Designing a minibinder for a streptococcal universal stress protein

How does a small protein hold on to a surface that mixes exposed backbone, oily side chains and charges? This site on a universal stress protein from Streptococcus offers a strand whose backbone can take hydrogen bonds, flanked by helices and loops. A binder has to cover the hydrophobic parts without burying polar groups that have no partner.

The target sequence: MTQKYENIMVAVDGSHESELAFEKGVNVALRNGSRLTIAHVIDTRALQSVSTFDADVYEDLQEDAKKLTAELKEKAQKSGIKYVDIVIEMGNPKTLLAIDIPEEHKVDLIMVGATGLNAFERLLVGSSSEYILRHAKVDLLVVRDPEKTL

The starting minibinder, 67 residues long: MSRVILKRAFKLGDNFAAEFYDEDNPGIHLIKRISEDEFRSIISLSKHPSELSIFARELAKDVFPPN

A model of the two together, with the target as the first chain:
């Protein structure tokens, strides 16, 4: 076995599966003494067809992301995680979650829920999972709602 | 008494990976990058399920703790 995980990223989108992934991430981080990075990506590909009203929509999405991630950071800190970072990005979830955020933050484990909002593509199905493994060069933990899939 | 199950081991470009899950939490799957030596060990243990189970548990212990 190689070394323990030092920085665990959890991709969150407000879904039940992302909440389960977050809870598992806190437990794995406590077990490994890891930093936790809470990542949320606002998928701008879904918004490209909207005209000049995009500024108000983007602002609302950013406020929702800040609220969600702040609540999760507080939960993680109360559970005992010493170093918790929040990362909110706009763009393509595949590249941001697999490459940009992990490289910038030195992430060595990515945690995702199996399903999520359409703004977060399912990273675990088909080419998305392969994309993360090919490009991120880190381990991946996938969390599915046991009532929905097995 | 949970058992860590090796679902598959595979090549991905120049790298190797394995997928594991815990029977007690089957909705949680770990896809771990592994070395070529670990990949070869999995292949050589494929006909020895008890030894493979022990090897799989060791590979995944940082995510799936022993009971």
């Amino acid at each position: 076995m190689t070394q323990k995980y030092e920085n665990i990223m959890v991709a969150v989108d407000g879904s039940h599966e992302s909440e389960l992934a977050f809870e598992k991430g806190v437990n794995v981080a406590l077990r490994n003494g890891s930093r936790l990075t809470i990542a949320h990506v606002i998928d701008t590909r879904a918004l490209q067809s909207v005209s000049t009203f995009d500024a108000d929509v983007y602002e609302d999405l950013q406020e929702d992301a800040k609220k969600l991630t702040a609540e999760l950071k507080e939960k993680a800190q109360k559970s005992g995680i010493k170093y918790v970072d929040i990362v909110i990005e706009m763009g393509n979830p595949k590249t941001l979650l697999a490459i940009d955020i992990p490289e910038e933050h030195k992430v060595d484990l990515i945690m995702v829920g199996a399903t999520g909002l359409n703004a977060f593509e399912r990273l675990l199905v088909g080419s998305s999972s392969e994309y993360i493994l090919r490009h991120a060069k880190v381990d991946l933990l996938v969390v599915r709602d046991p009532e929905k899939t097995l | 008494m949970s058992r860590v199950i090796l679902k598959r081991a595979f090549k991905l470009g120049d790298n190797f990976a394995a997928e594991f899950y815990d029977e007690d939490n089957p909705g949680i799957h770990l896809i771990k990058r592994i070395s070529e030596d670990e990949f070869r060990s999995i292949i050589s243990l494929s006909k020895h399920p008890s030894e493979l189970s022990i090897f799989a548990r060791e590979l995944a212990k940082d995510v799936f703790p022993p009971n």

All structures and effects on binding here are computed rather than measured, and they may be mistaken.

1. What happens when the starting binder takes N to Q at position 15, K to D at position 61 and D to Q at position 62? Predicted binding is stronger, and all three substitutions carry forward. Position 15, in strand 2, has no steady contact either way. In helix 2, K61 only grazes target R31, whereas D61 hydrogen-bonds to target T2 and, through its backbone, to R31. Q62 keeps the aspartate's contacts with target Y5 and N32, adds packing against T2 and Q3, and bonds to the Q3 backbone. Removing a positive charge near an arginine may help, as may adding an amide that can donate a hydrogen bond, but the trial cannot separate them.

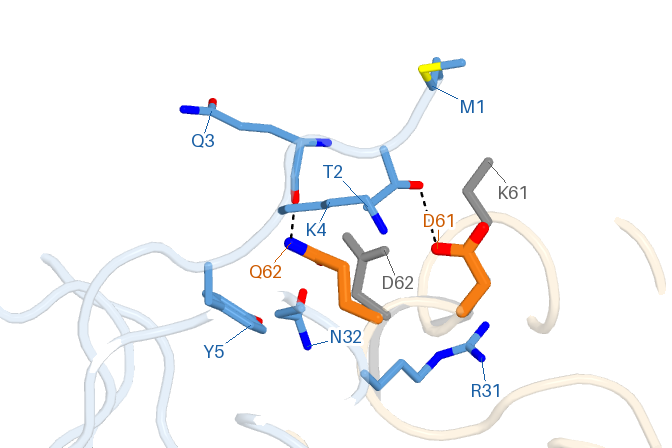
D to Q at position 62 and K to D at position 61, with old side chains gray, new ones orange, and target residues, including T2, Q3, Y5, R31 and N32, blue. Only one of the repeated predictions is pictured each time, with dashes for its possible hydrogen bonds; the text goes by what most predictions agree on, which may be fewer bonds.

2. How does the design respond to L to F at position 12, G to Q at position 27 and K to V at position 32? It underperforms badly in silico, and the set is dropped. In strand 1, F12 rests against target L133 as leucine does. Loop residue Q27 keeps its backbone pairing with target R144 and adds packing there. In strand 3, V32 still touches target D139 but cannot form lysine's salt bridge, and the binder's Q62 and V63 also lose contacts. The missing charge pair is a plausible cause, though the other substitutions may contribute.

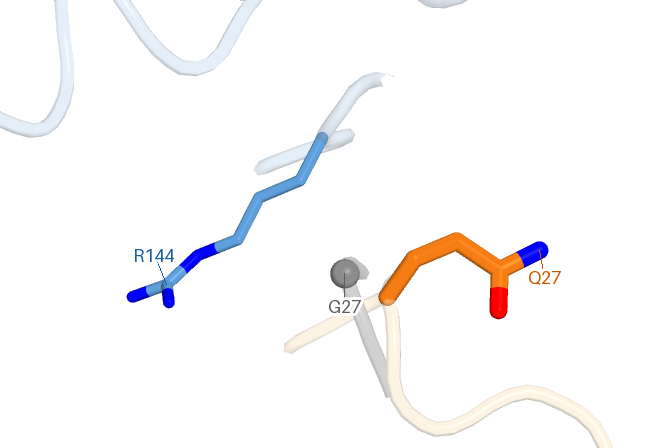
G to Q at position 27, beside target R144.

3. What does N to E at position 25 do on its own? The predicted effect is positive, and E25 joins the best design so far. The asparagine in this loop has no lasting partner, while glutamate forms a salt bridge with target K24. Its extra length and negative charge probably let it engage a lysine that asparagine leaves unused.

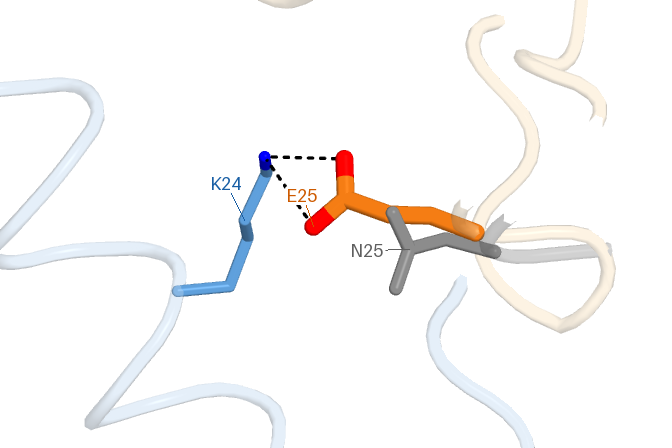
N to E at position 25, beside target K24.

4. What comes of combining F to L at position 10, E to T at position 58 and Q to E at position 62? The modelled interface deteriorates, so none is kept. Position 10, in strand 1, loses a faint contact with target L133, while position 58, in helix 2, goes on brushing target T2. E62 retains glutamine's hydrogen bonds and adds packing against target Q3 and K4. Elsewhere, binder D61 gains a salt bridge with target R31, but binder L30 loses contact with target L141. Poorer hydrophobic packing may outweigh the gains, although no single substitution can be blamed.

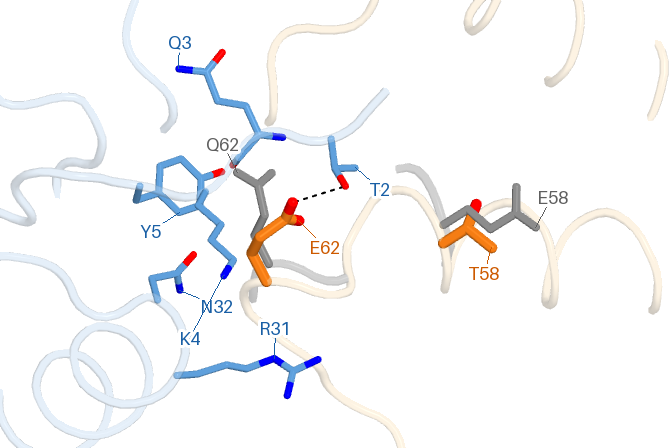
Q to E at position 62 and E to T at position 58, with target T2 through Y5, R31 and N32.

5. Does K to M at position 32 make a difference? Predicted binding is much weaker, and lysine stays. Methionine has a similar reach and still lies against target D139, but it is uncharged and the salt bridge disappears. Binder Q62 also loses its bond to the backbone of target Q3. With only one substitution involved, the result suggests that lysine's charge matters more than its shape.

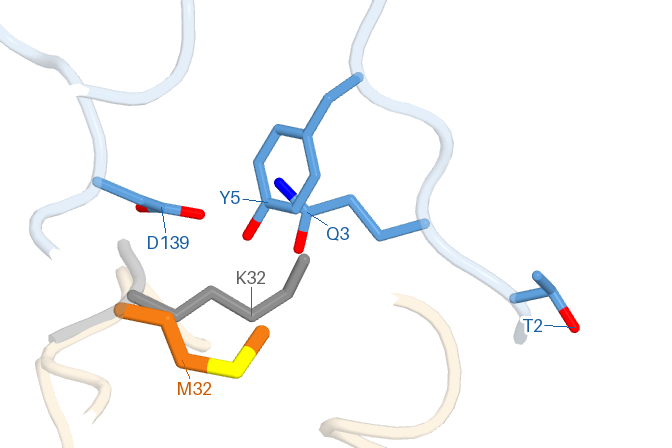
K to M at position 32, with target T2, Q3, Y5 and D139.

6. And what of K to L at position 32? The predicted effect is strongly negative, and the substitution is discarded. Leucine keeps the packing against target D139 without the salt bridge, while contacts shift around binder Q62 and V63. The valine, methionine and leucine designs all put a nonpolar side chain beside this carboxylate, which probably screens it from water while denying it a countercharge.

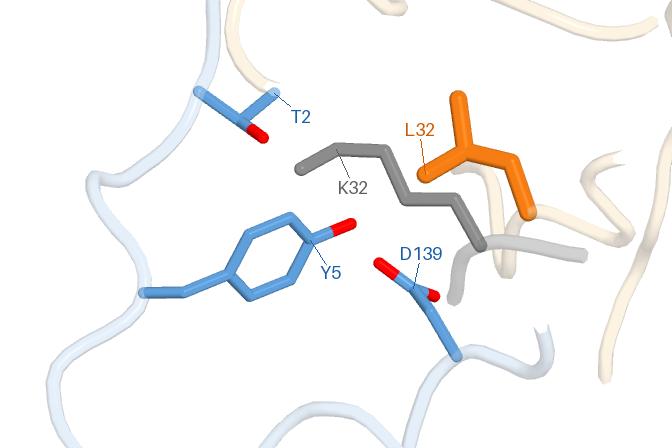
K to L at position 32, with target T2, Y5 and D139.

7. How does I to Y at position 31, in strand 3, fare? It outperforms the best design so far in silico and is carried forward. Isoleucine packs against target L133 and L140 and pairs with the L140 backbone. Tyrosine preserves all of this and also reaches target S129 and V142, while binder R33 gains contact with target V138. The larger ring appears to fill more of the mostly hydrophobic surface between the target's helix and strand.

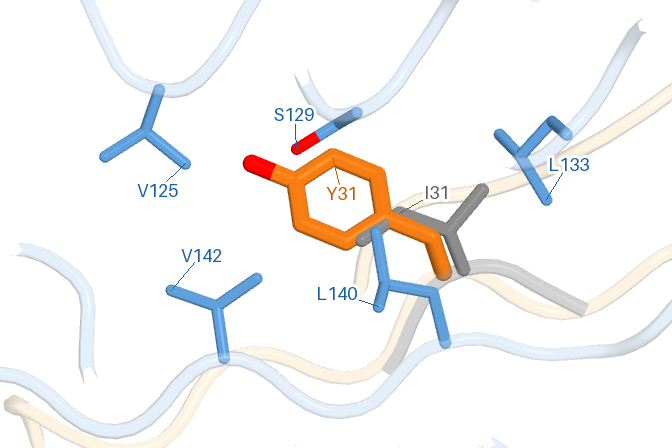
I to Y at position 31, with target V125, S129, L133, L140 and V142.

8. What follows from S to T at position 35? Predicted binding is essentially unchanged, and serine remains. Neither side chain in this loop makes steady contact with the target, so the added methyl group seems to have nothing to act on.

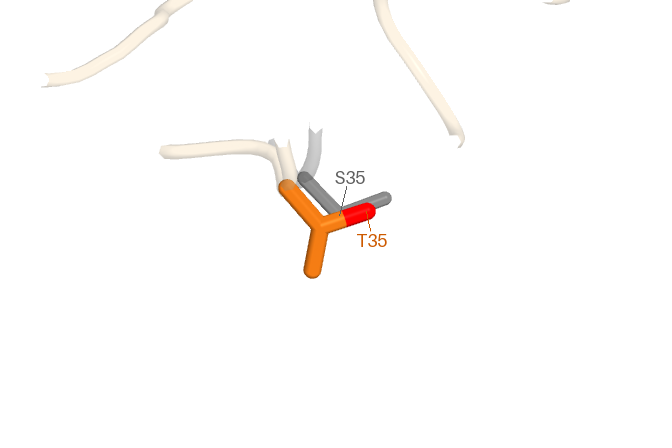
S to T at position 35, with no target residue near enough to draw.

9. What is the effect of Q to G at position 62? Predicted binding weakens, so glutamine is retained. Glycine's backbone bonds to target R31 and N32, but the packing against target T2 and Y5 and the bond to the Q3 backbone are gone. Nearby contacts rearrange: binder V63 trades target V28 for Y5, and binder P65 leaves target R31. The glutamine side chain thus seems useful, though glycine's flexibility may also loosen helix 2.

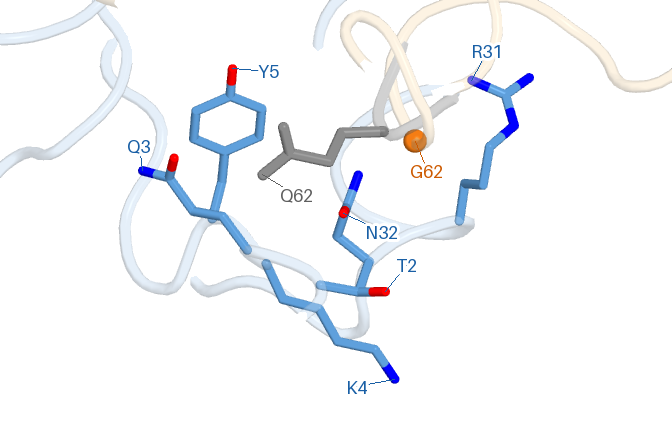
Q to G at position 62, with target T2 through Y5, R31 and N32.

10. Does H to Q at position 48 alter anything? The predicted effect is neutral, and the substitution is not adopted. Neither the ring nor the amide at this loop position engages the target consistently, which fits the lack of change.

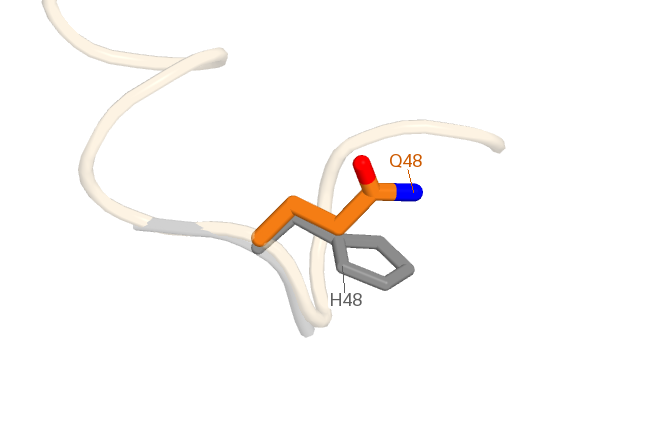
H to Q at position 48, with no target residue close enough to appear.

11. How does the binder take F to Y at position 55? It performs about equally in silico and keeps phenylalanine. This helix 2 residue has no stable contact with the target, and adding a hydroxyl group does not create one.

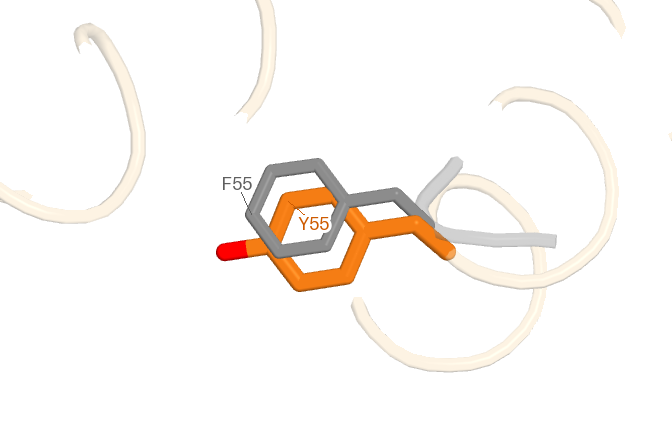
F to Y at position 55, with no target residue within drawing range.

12. What about E to D at position 58? The modelled interface holds steady, and glutamate stays. Both residues hydrogen-bond to target T2 through their own backbone, which probably explains why a shorter side chain with the same charge matters so little.

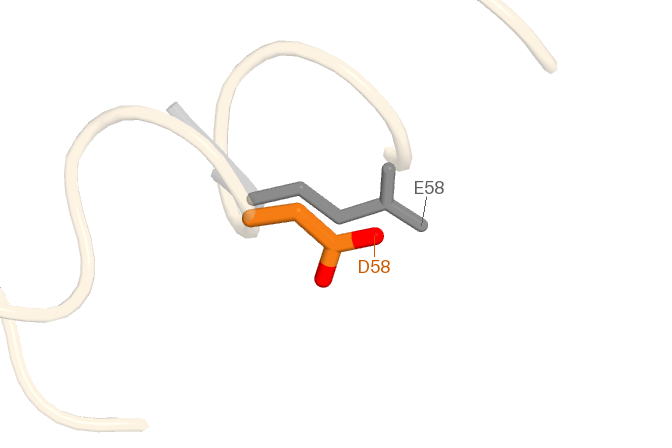
E to D at position 58, with no target residue near enough to show.

13. Where does V to I at position 63 lead? The design underperforms in silico, so valine stays in helix 2. Isoleucine keeps valine's packing against target V28 and L141 and adds Y5, while binder Q62 gains contact with target K4 and N32. These contacts do not explain the decline. The extra methyl group might crowd a snug site, but that is conjecture.

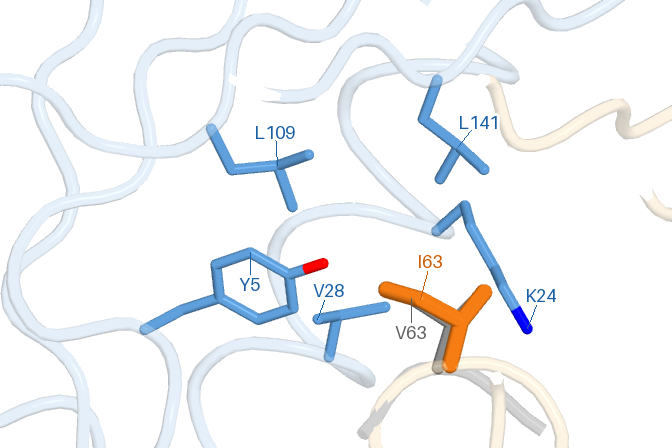
V to I at position 63, with target Y5, K24, V28, L109 and L141.

14. What results from P to E at position 66? Predicted binding stays about level, and proline is kept. In this loop, proline only brushes target R31. Glutamate could in principle pair with that arginine, but it settles on no target partner in the model.

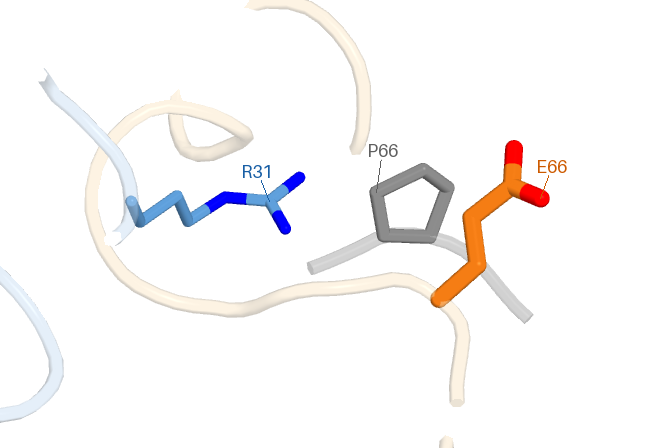
P to E at position 66, near target R31.

15. What do R to P at position 33, V to R at position 63 and P to I at position 66 do together? The modelled interface deteriorates sharply, and all three are rejected. In strand 3, P33 still touches target K137 and V138 but loses arginine's hydrogen bonds to L133 and D139, consistent with proline having no donor in its side chain or backbone. R63 leaves the hydrophobic target residues V28 and L141 for contacts with Q3 and Y5 and a salt bridge with D139. The backbone of I66 bonds to target R31. The whole binder shifts, with its K32 no longer packing against target D139 and its Y31 losing target S129. Both a disturbed strand and a charge in place of valine could be costly, but their effects are not isolated.

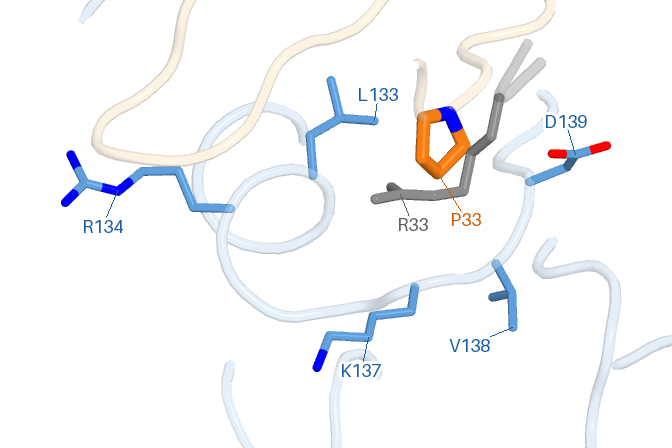
R to P at position 33, with target L133, R134, K137, V138 and D139.

16. How does D to M at position 61 compare? There is no clear predicted effect, and aspartate remains. Methionine gives up the hydrogen bonds to target T2 and R31 and lies against target M1 instead. Either the new nonpolar contact offsets the loss, or neither arrangement contributes much.

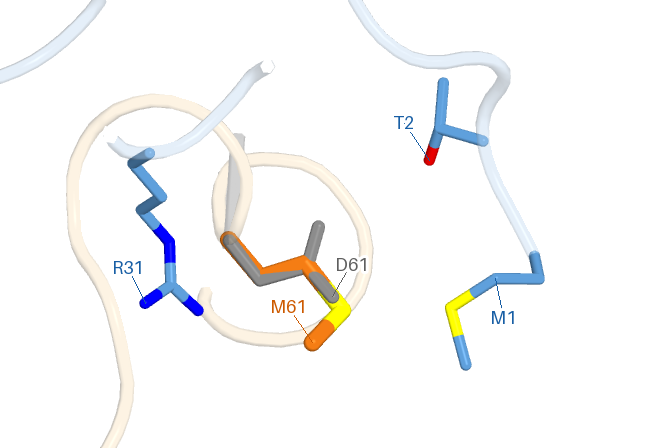
D to M at position 61, with target M1, T2 and R31.

17. What changes with H to W at position 29, in strand 3? Predicted binding is weaker, and histidine is retained. Tryptophan preserves the backbone pairing with target V142 and adds packing against R144, while binder P26 reaches target P146. However, binder L30 loses target L141, and binder P65 loses target R31. The bulky ring may gain its contact at the expense of the fit elsewhere.

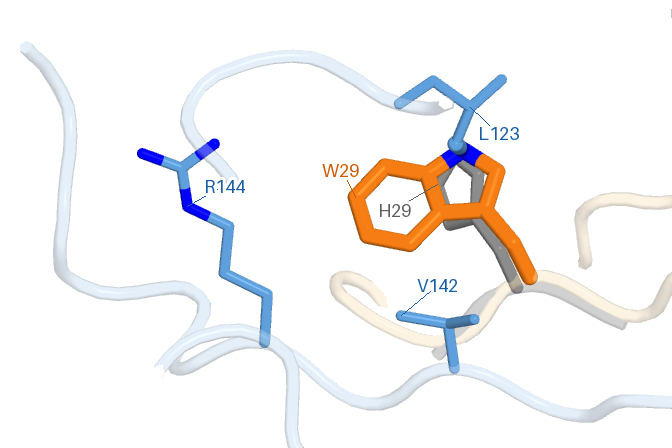
H to W at position 29, with target L123, V142 and R144.

18. What happens with D to N at position 61? It roughly matches the best design so far in silico and is not carried forward. Asparagine keeps the backbone bond to target R31 but loses the bond to target T2. Together with the methionine result, this suggests that a negative charge is dispensable here.

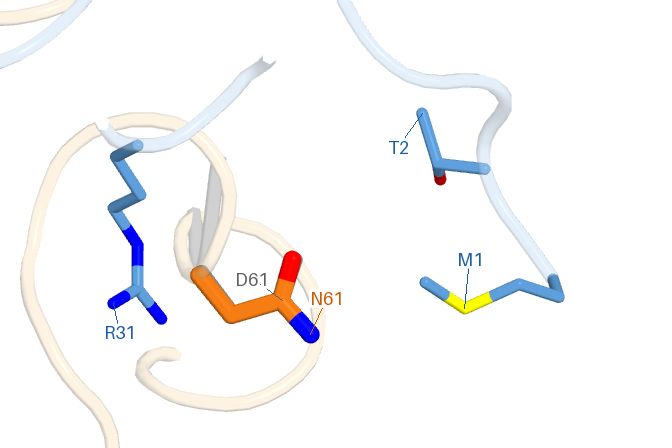
D to N at position 61, with target M1, T2 and R31.

The best design overall comes from trial 7, and its predicted binding is far stronger than that of the start, with a confidently modelled interface. It carries N to Q at position 15, N to E at position 25, I to Y at position 31, K to D at position 61 and D to Q at position 62.

Its sequence: MSRVILKRAFKLGDQFAAEFYDEDEPGIHLYKRISEDEFRSIISLSKHPSELSIFARELADQVFPPN

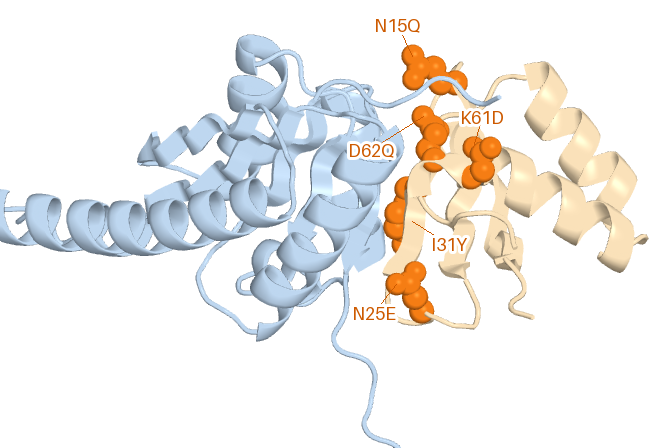
The whole final complex, with the target pale blue, the binder pale orange and the side chains that differ from the start as orange spheres.

So what does this target want from a binder? The predictions favor a strand laid along the target's own, with the backbones of binder G27, H29 and Y31 pairing with target R144, V142 and L140. Hydrophobic side chains surround that pairing: binder I28 and L30 cover target L141, and binder F10 and L12 cover target L133. At position 31, tyrosine's broad ring is preferred to isoleucine.

Around this core, the predictions favor complementary charges, above all a lysine at position 32 for target D139, and also a glutamate at position 25 for target K24. Binder R33 supplies hydrogen bonds next to the strand pairing. In helix 2, the preferred residues are glutamine at position 62, reaching the target's N-terminal segment, and a compact valine at position 63, against target V28 and L141. Binder positions 35, 48, 55, 58, 61 and 66 tolerate the single substitutions tried.

The models argue against a nonpolar residue at position 32, glycine at 62, and extra bulk at 29 or 63. Proline at 33 is also suspect, although it appears only alongside other substitutions. Added contacts alone do not ensure stronger predicted binding, and the single substitutions that help extend the interface while leaving its existing packing and charge pairs intact.